Redesigning a minibinder against AmhM

The target is the RCK C-terminal domain of the ammonium/H(+) antiporter subunit AmhM from Alkalihalophilus pseudofirmus.

Target sequence: IDRIKLIRKQVVVEWIDITKHSPIISKSIAQIEKMKPKGISIVGVFKNDEMMVDPEPTLVLEKGDTLMAVGKRDAIQKFEELCAC

Starting binder sequence: HHFRFRFKAKVVNGKVVLSPKLQKQFIKILPKIGKFLKENADDLGIDKDNVTKEMIFDVFDMVLNKMSDGNPKIIDSIKKILENVPDEELKKYQ

Predicted structure:
């Protein structure tokens, strides 16, 4: 039980918005997997008012899409900066 | 900014009904979480050779909570559907 509380303290799940200046616009999930910081798992994409759970590697991200990622807090922060910048 | 839970699912008598495709997609998140926990075990203070089903489902609950915006009926419905996932789907990460 203490180990599970420790996981909850160090692991975050966040929606990460893709802005118009993001370098991951027009990248597929497969390409983003190569670009993302270590310690992150992409578990979903919100696109066109639809939540895509476990998105296909060929899914291409566009401005206005939102990623859902699980990861360590510092890794998620770095990924947010990558996706939003 | 407040509509982050928007997957296509039928609600019948207050319970979420997931299509077979969506069920498979949710099931595939479980080994992803297992892999994440194993790869980051040292940083998380866990044994990489003992990533338990309980640990995986605890993180999965965090994912469901975020996807559902904390709606307990949606969370409970999905968890009940996935409680019957064979341990074989999870074994490679335990």
């Amino acid at each position: 039980i203490d180990r599970i509380k420790l996981i909850r303290k160090q692991v975050v799940v966040e929606w990460i918005d893709i802005t118009k200046h993001s370098p991951i616009i027009s990248k597929s999930i497969a390409q983003i997997e190569k670009m993302k910081p270590k310690g992150i798992s992409i578990v979903g994409v919100f696109k066109n008012d639809e939540m895509m759970v476990d998105p296909e590697p060929t899914l291409v991200l566009e401005k206005g899409d939102t990623l859902m990622a699980v990861g360590k807090r510092d890794a998620i922060q770095k990924f947010e900066e990558l996706c939003a910048c | 900014h407040h509509f982050r839970f928007r997957f296509k699912a039928k609600v019948v008598n207050g319970k979420v009904v997931l299509s077979p495709k969506l069920q498979k997609q949710f099931i595939k998140i479980l080994p992803k979480i297992g892999k994440f926990l194993k790869e980051n075990a040292d940083d998380l203070g866990i044994d990489k050779d003992n990533v338990t089903k309980e640990m995986i489902f605890d993180v999965f609950d965090m994912v469901l909570n975020k996807m559902s915006d904390g709606n307990p009926k949606i969370i409970d419905s999905i968890k009940k559907i996935l409680e019957n996932v064979p341990d074989e789907e999870l074994k490679k990460y335990q």

All structures and binding changes described here are computed predictions, not measurements.

What happens when the binder takes the replacements Arg6His and Phe26Val? Arg6 only grazes the target's Asp49, Glu50 and Met51, while Phe26 rests on target Val53. The design ranks about level with the start, which remains the running best. His6 meets target Phe46 and Val26 has no lasting contact, so the two changes may offset each other.

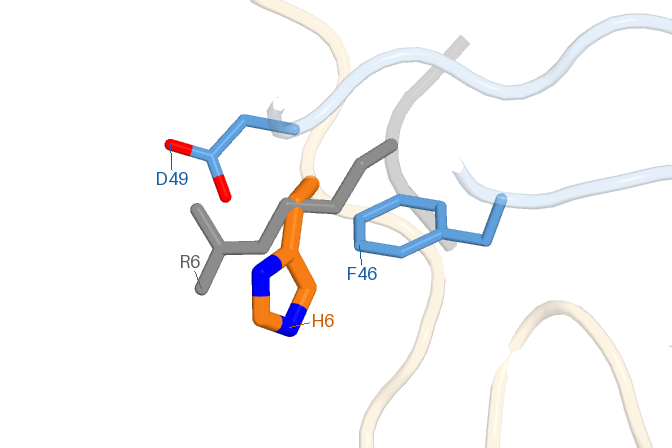
Arg6His beside target Phe46 and Asp49, with the old side chain in gray, the new one in orange and target residues in blue. Only one of the repeated predictions is pictured each time, with dashes for its possible hydrogen bonds; a bond that most other predictions lack is treated as absent in the text.

How does Lys28Ile fare? This lysine, in the binder's second helix, lies against target Asp54. The replacement brings a predicted gain, and the design becomes the running best. Ile28 still touches Asp54 and also reaches target Val53, whose hydrophobic side chain probably suits isoleucine better than lysine.

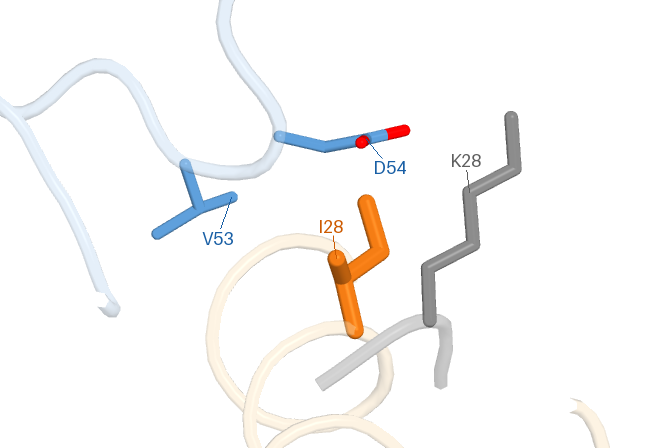
Lys28Ile with target Val53 and Asp54.

What about Met67Leu and Ser68Thr, in the third helix? Met67 touches target Trp15, Met51 and Met68, whereas Ser68 has no regular partner on the target. The modelled interface improves, and both replacements are kept. Leu67 sits against target Trp15 and Phe46, and Thr68 stays out of contact. A branched side chain fitting against those aromatic rings is a plausible reason, though neither change is tested alone.

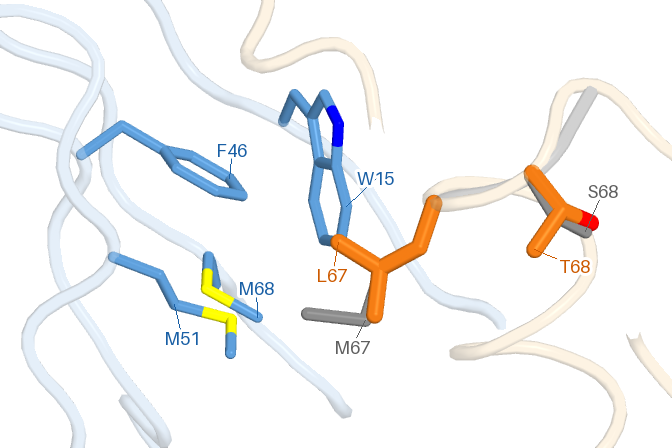
Met67Leu and Ser68Thr with target Trp15, Phe46, Met51 and Met68.

What does Phe36Ile do? From the second helix, Phe36 spreads across target Val11, Gly39, Ser41, Val70 and Gly71. The result is a large predicted loss, so phenylalanine stays. Ile36 touches target Gly39, Ile40 and Ser41 but misses both valines. Glycines leave the backbone exposed, and a broad, flat ring probably covers such a surface better than a shorter, branched chain.

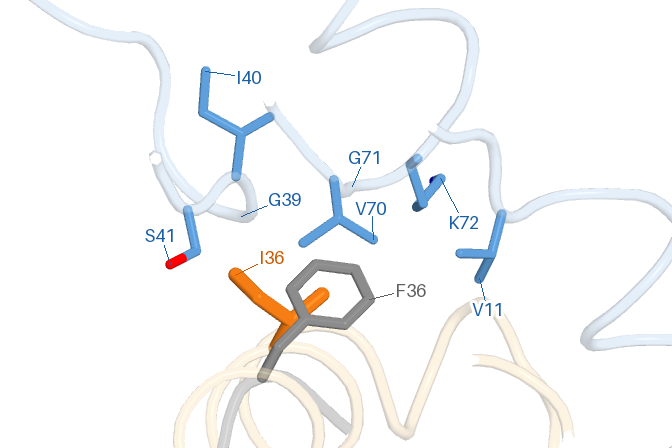
Phe36Ile among target Val11, Gly39, Ile40, Ser41, Val70 and Gly71.

How do Arg4Ala and Leu67Met work together? Arg4, in the first helix, brushes target Trp15, and Leu67 lies on Trp15 and Phe46. This design ranks lower and is dropped. Ala4 makes no lasting contact, and the restored methionine trades target Phe46 for Met68. That supports a preference for leucine at position 67, although removing the arginine could also matter.

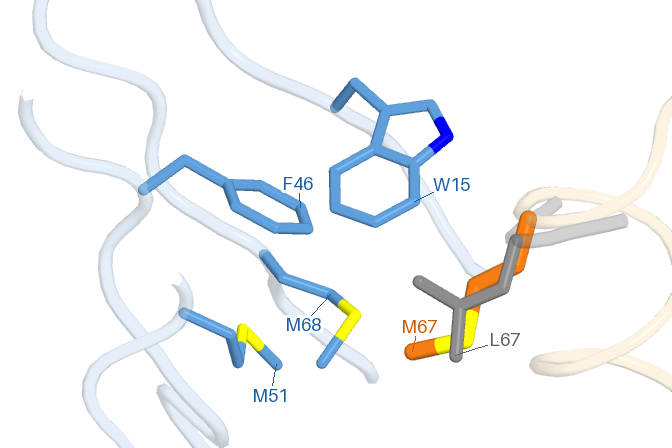
Leu67Met with target Trp15, Phe46, Met51 and Met68.

What follows from Gln25Ala, in the second helix? Gln25 hydrogen-bonds to the backbone of target Met51 and leans on both Met51 and Val53. The alanine design is a poorer predicted binder, so glutamine remains. Ala25 keeps only the Val53 contact. A methyl side chain cannot form the hydrogen bond and has less reach, which likely explains the loss.

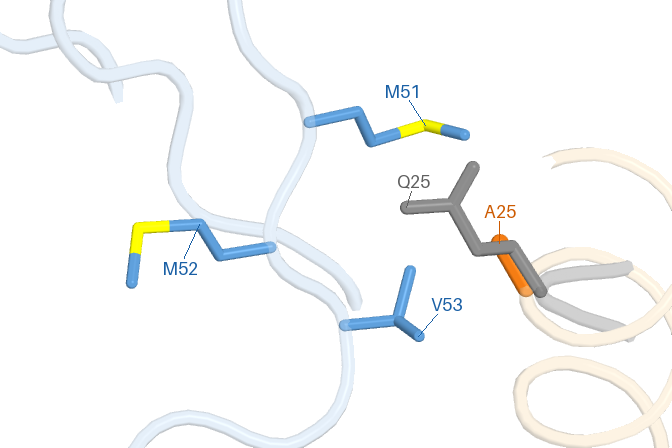
Gln25Ala alongside target Met51, Met52 and Val53.

What if the third helix takes Met55Tyr and Asp58Val? Met55 rests on Arg3, Ile4 and Ile7 in a target helix, while Asp58 touches target Ile4 and forms a salt bridge with Arg8. The pair is predicted to boost binding and joins the running best. Tyr55 keeps the methionine's partners, and Val58 retains Ile4 but gives up Arg8. A ring and a nonpolar neighbor may cover the target's isoleucines well enough to outweigh the salt bridge, but the credit cannot be divided between them.

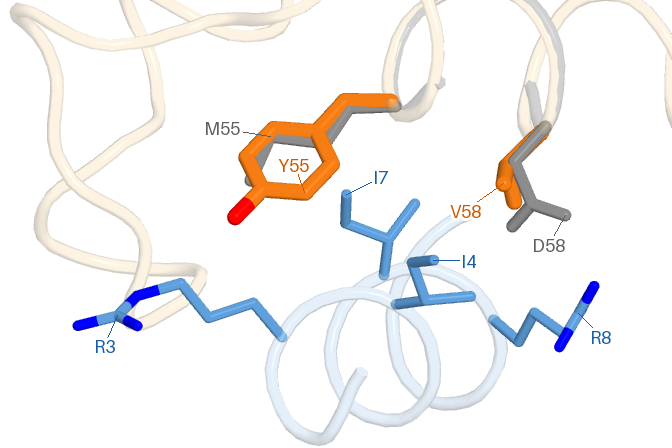
Met55Tyr and Asp58Val against target Arg3, Ile4, Ile7 and Arg8.

Where do Phe26Leu and Lys53Met lead? Phe26 now only skims target Met51, and the binder's Lys53, in the third helix, has no persistent target contact. The modelled interface deteriorates, and neither replacement is kept. Neither new side chain engages the target, so the contacts do not explain the result well.

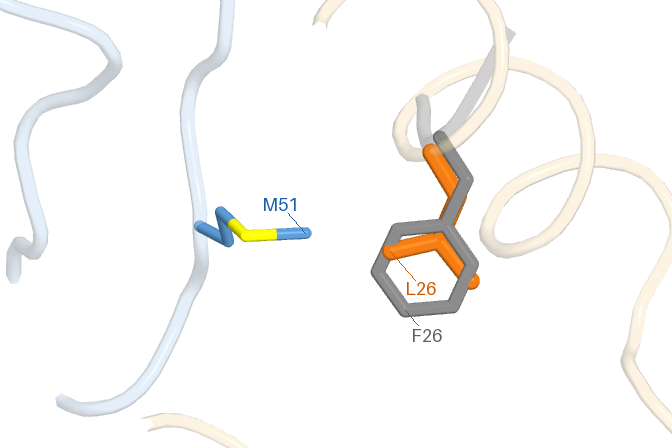
Phe26Leu near target Met51.

What is the effect of Glu88Ser and Glu89Val? Both glutamates lie in the fifth helix, clear of the target. Predicted binding is essentially unchanged, and the running best stands. The new residues are also out of contact, which probably explains why removing these negative charges matters so little.

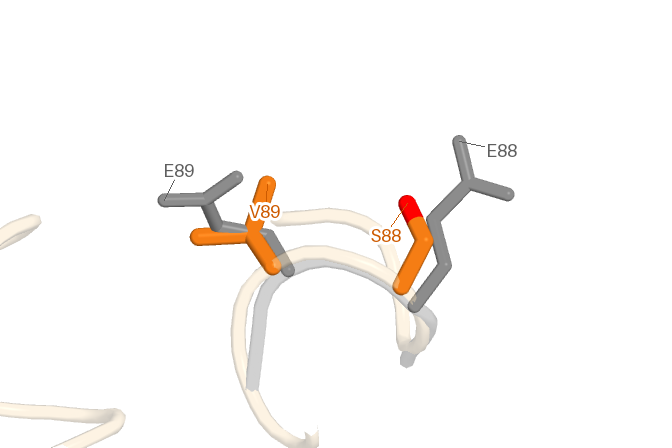
Glu88Ser and Glu89Val, with no target residue near enough to draw.

How does the design respond to Leu44Gln and Lys66Leu? Leu44, at the end of the second helix, nestles against target Gln10 and Val11, and its backbone hydrogen-bonds to Gln10. Lys66, in the third helix, lies along target Val13 and Trp15 and forms a salt bridge with Glu14. The combination ranks lower and is set aside. Gln44 hydrogen-bonds to Gln10 and touches target Ile7 but leaves Val11, while Leu66 adds target Met68 but cannot pair with a charge. Losing either the nonpolar contact or the salt bridge could be responsible.

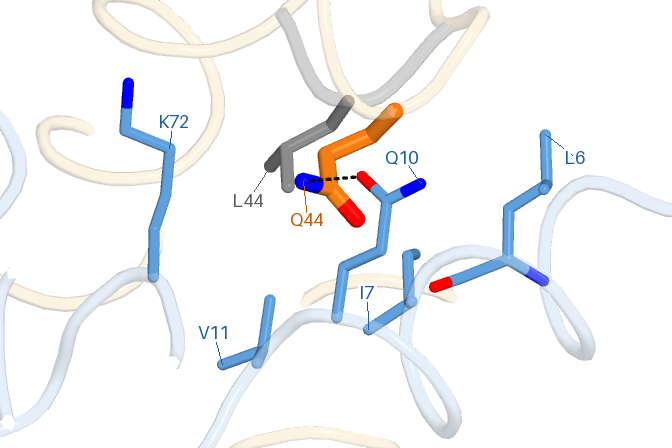
Leu44Gln with target Leu6, Ile7, Gln10, Val11 and Lys72.

What comes of Arg4Asn with Asn40Glu? In the running best, Arg4 touches target Asp49, and Asn40, in the second helix, lightly meets target Gly39 and Lys72. The pair is predicted to diminish binding and is not retained. Glu40 contacts Gly39 and gains a salt bridge with Lys72, but Asn4 has no partner and the binder's Phe36 loses Gly39. An exposed salt bridge often contributes little, and this one may not cover those losses.

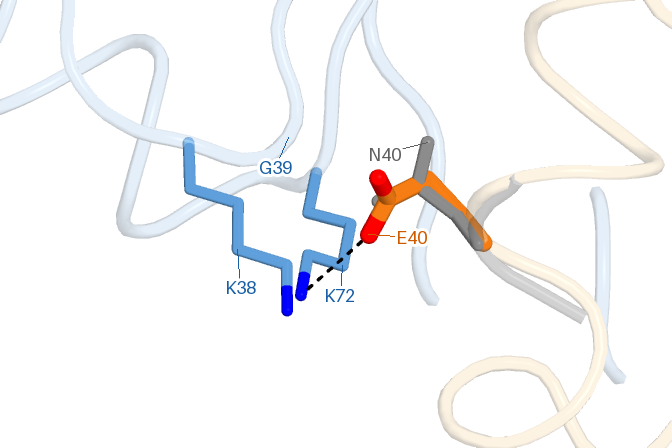
Asn40Glu beside target Lys38, Gly39 and Lys72.

How does Phe7Leu compare with the running best? Phe7 sits in the first helix without any consistent target contact. The two designs rank about the same, and phenylalanine is retained. Leu7 finds no partner either, suggesting that the ring adds little to this interface.

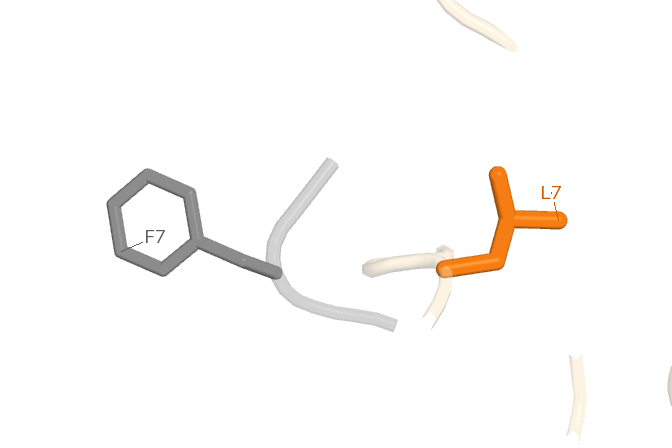
Phe7Leu, with the old binder laid onto the new pose and no target residue close enough to show.

What happens with Leu44Ala and Val63Lys? Leu44 holds its place on target Gln10 and Val11, and Val63, in the third helix, meets target Val13. This design is a far poorer predicted binder and is discarded. Ala44 only grazes the target, while Lys63 leaves Val13 for target Trp15 and a salt bridge with Glu14. The whole binder shifts, and its Gln25 loses the hydrogen bond to target Met51. Shrinking one hydrophobic side chain and putting a charge in place of another probably unseats the helices, though their separate effects are unknown.

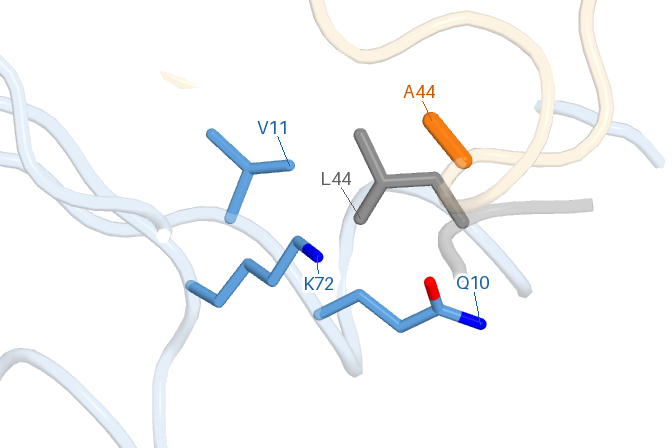
Leu44Ala with target Gln10, Val11 and Lys72.

What do Phe26Tyr and Ile46Leu bring? Phe26 is at the edge of target Met51, and Ile46, in the loop between the second and third helices, rests on target Arg3 and Ile7. They bring a predicted loss, leaving the running best as it is. Tyr26 makes no lasting contact and Leu46 keeps the same partners, but the hydrogen bond from binder Leu44 to target Gln10 disappears. Different branching may nudge the loop, although the tyrosine could equally contribute.

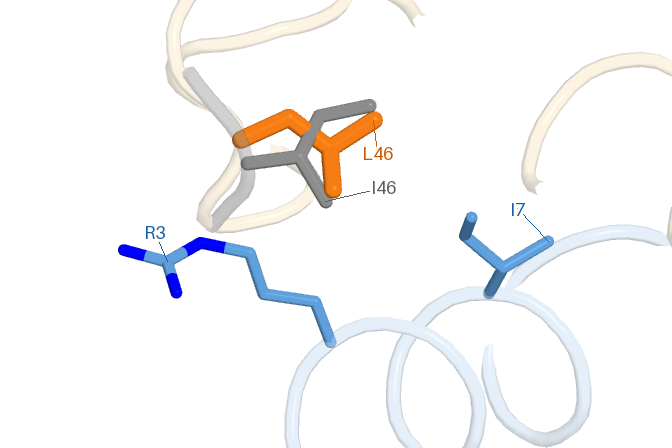
Ile46Leu against target Arg3 and Ile7.

How do Phe7Pro and Tyr55Gln fare? Phe7 is off the interface, whereas Tyr55 covers target Arg3, Ile4 and Ile7. The design ranks lower and is not carried forward. Pro7 has no target partner, and Gln55 keeps only Ile7. Reduced coverage of the target helix is a likely cause, and proline may also disturb the binder's first helix.

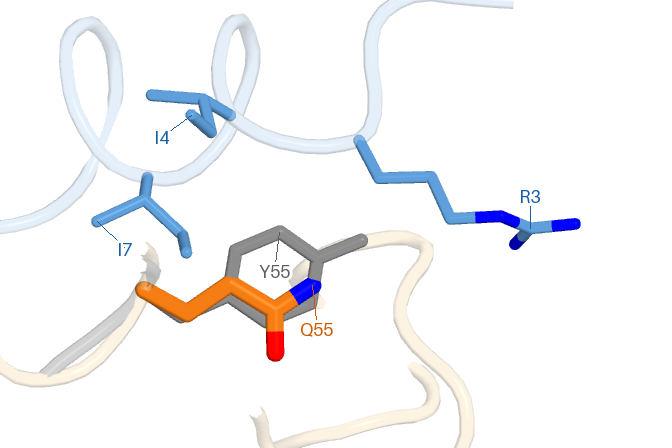
Tyr55Gln with target Arg3, Ile4 and Ile7.

What about His1Trp and Ile29Trp? His1, at the binder's tip, brushes target Asp17, and Ile29, in the second helix, sits on target Val53. The modelled interface deteriorates, so both are left out. Trp1 has no stable contact, but Trp29 touches target Val43, Met51, Val53 and Met68 and hydrogen-bonds to the Val43 backbone. Meanwhile the binder's Lys32 loses target Val43, and its Met62 loses target Arg8 and Val13. The bulky ring may win its contacts at the expense of others.

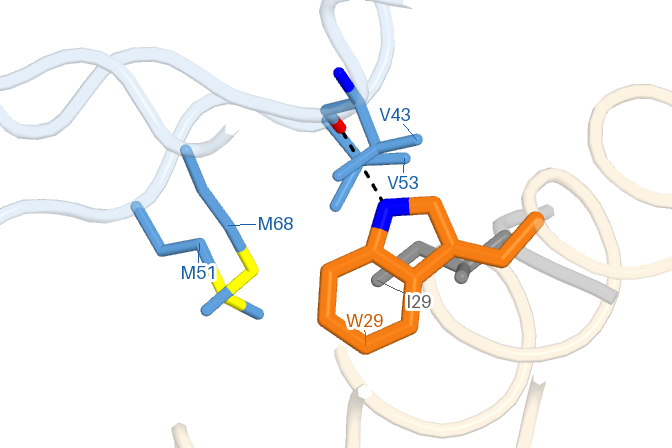
Ile29Trp among target Val43, Met51, Val53 and Met68.

The best design overall carries Lys28Ile, Met55Tyr, Asp58Val, Met67Leu and Ser68Thr. It ranks far higher than the start, and its interface is predicted with confidence.

Final binder sequence: HHFRFRFKAKVVNGKVVLSPKLQKQFIIILPKIGKFLKENADDLGIDKDNVTKEYIFVVFDMVLNKLTDGNPKIIDSIKKILENVPDEELKKYQ

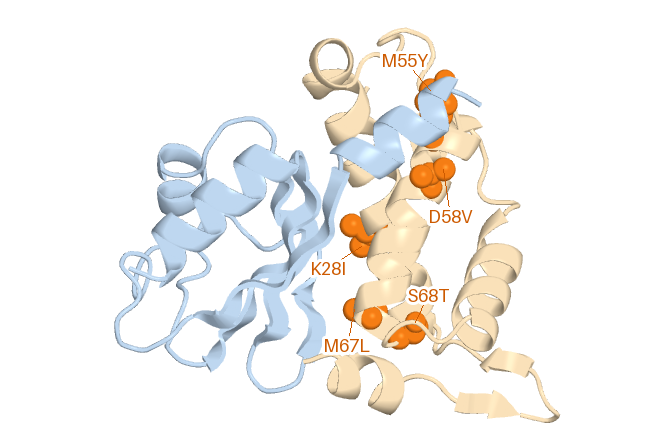
The final complex, with the target in pale blue, the binder in pale orange and the side chains that differ from the start as orange spheres.

The predictions favor a binder whose second and third helices lay mostly hydrophobic side chains across the target's strands and neighboring helix. The clearest evidence comes from single replacements, which point to an aromatic ring at binder position 36 over target Val11, Gly39 and Val70, a glutamine at 25 to reach the backbone of target Met51, and an isoleucine at 28 beside target Val53.

Paired replacements suggest, less firmly, tyrosine at 55 with valine at 58 on the target helix, leucine at 67 against target Trp15 and Phe46, and keeping the binder's nonpolar Leu44, Ile46 and Val63. The best design also retains salt bridges from its Lys21, Lys32, Asp43 and Lys66 to target Glu50, Asp54, Lys72 and Glu14, respectively.

The predictions disfavor trimming the binder's Phe36 or Gln25, and designs with a small or polar residue at 44, glutamine at 55, lysine at 63 or tryptophan at 29 also rank lower. A new salt bridge or a bulkier side chain does not guarantee a predicted gain, particularly when existing hydrophobic contacts are lost along the way.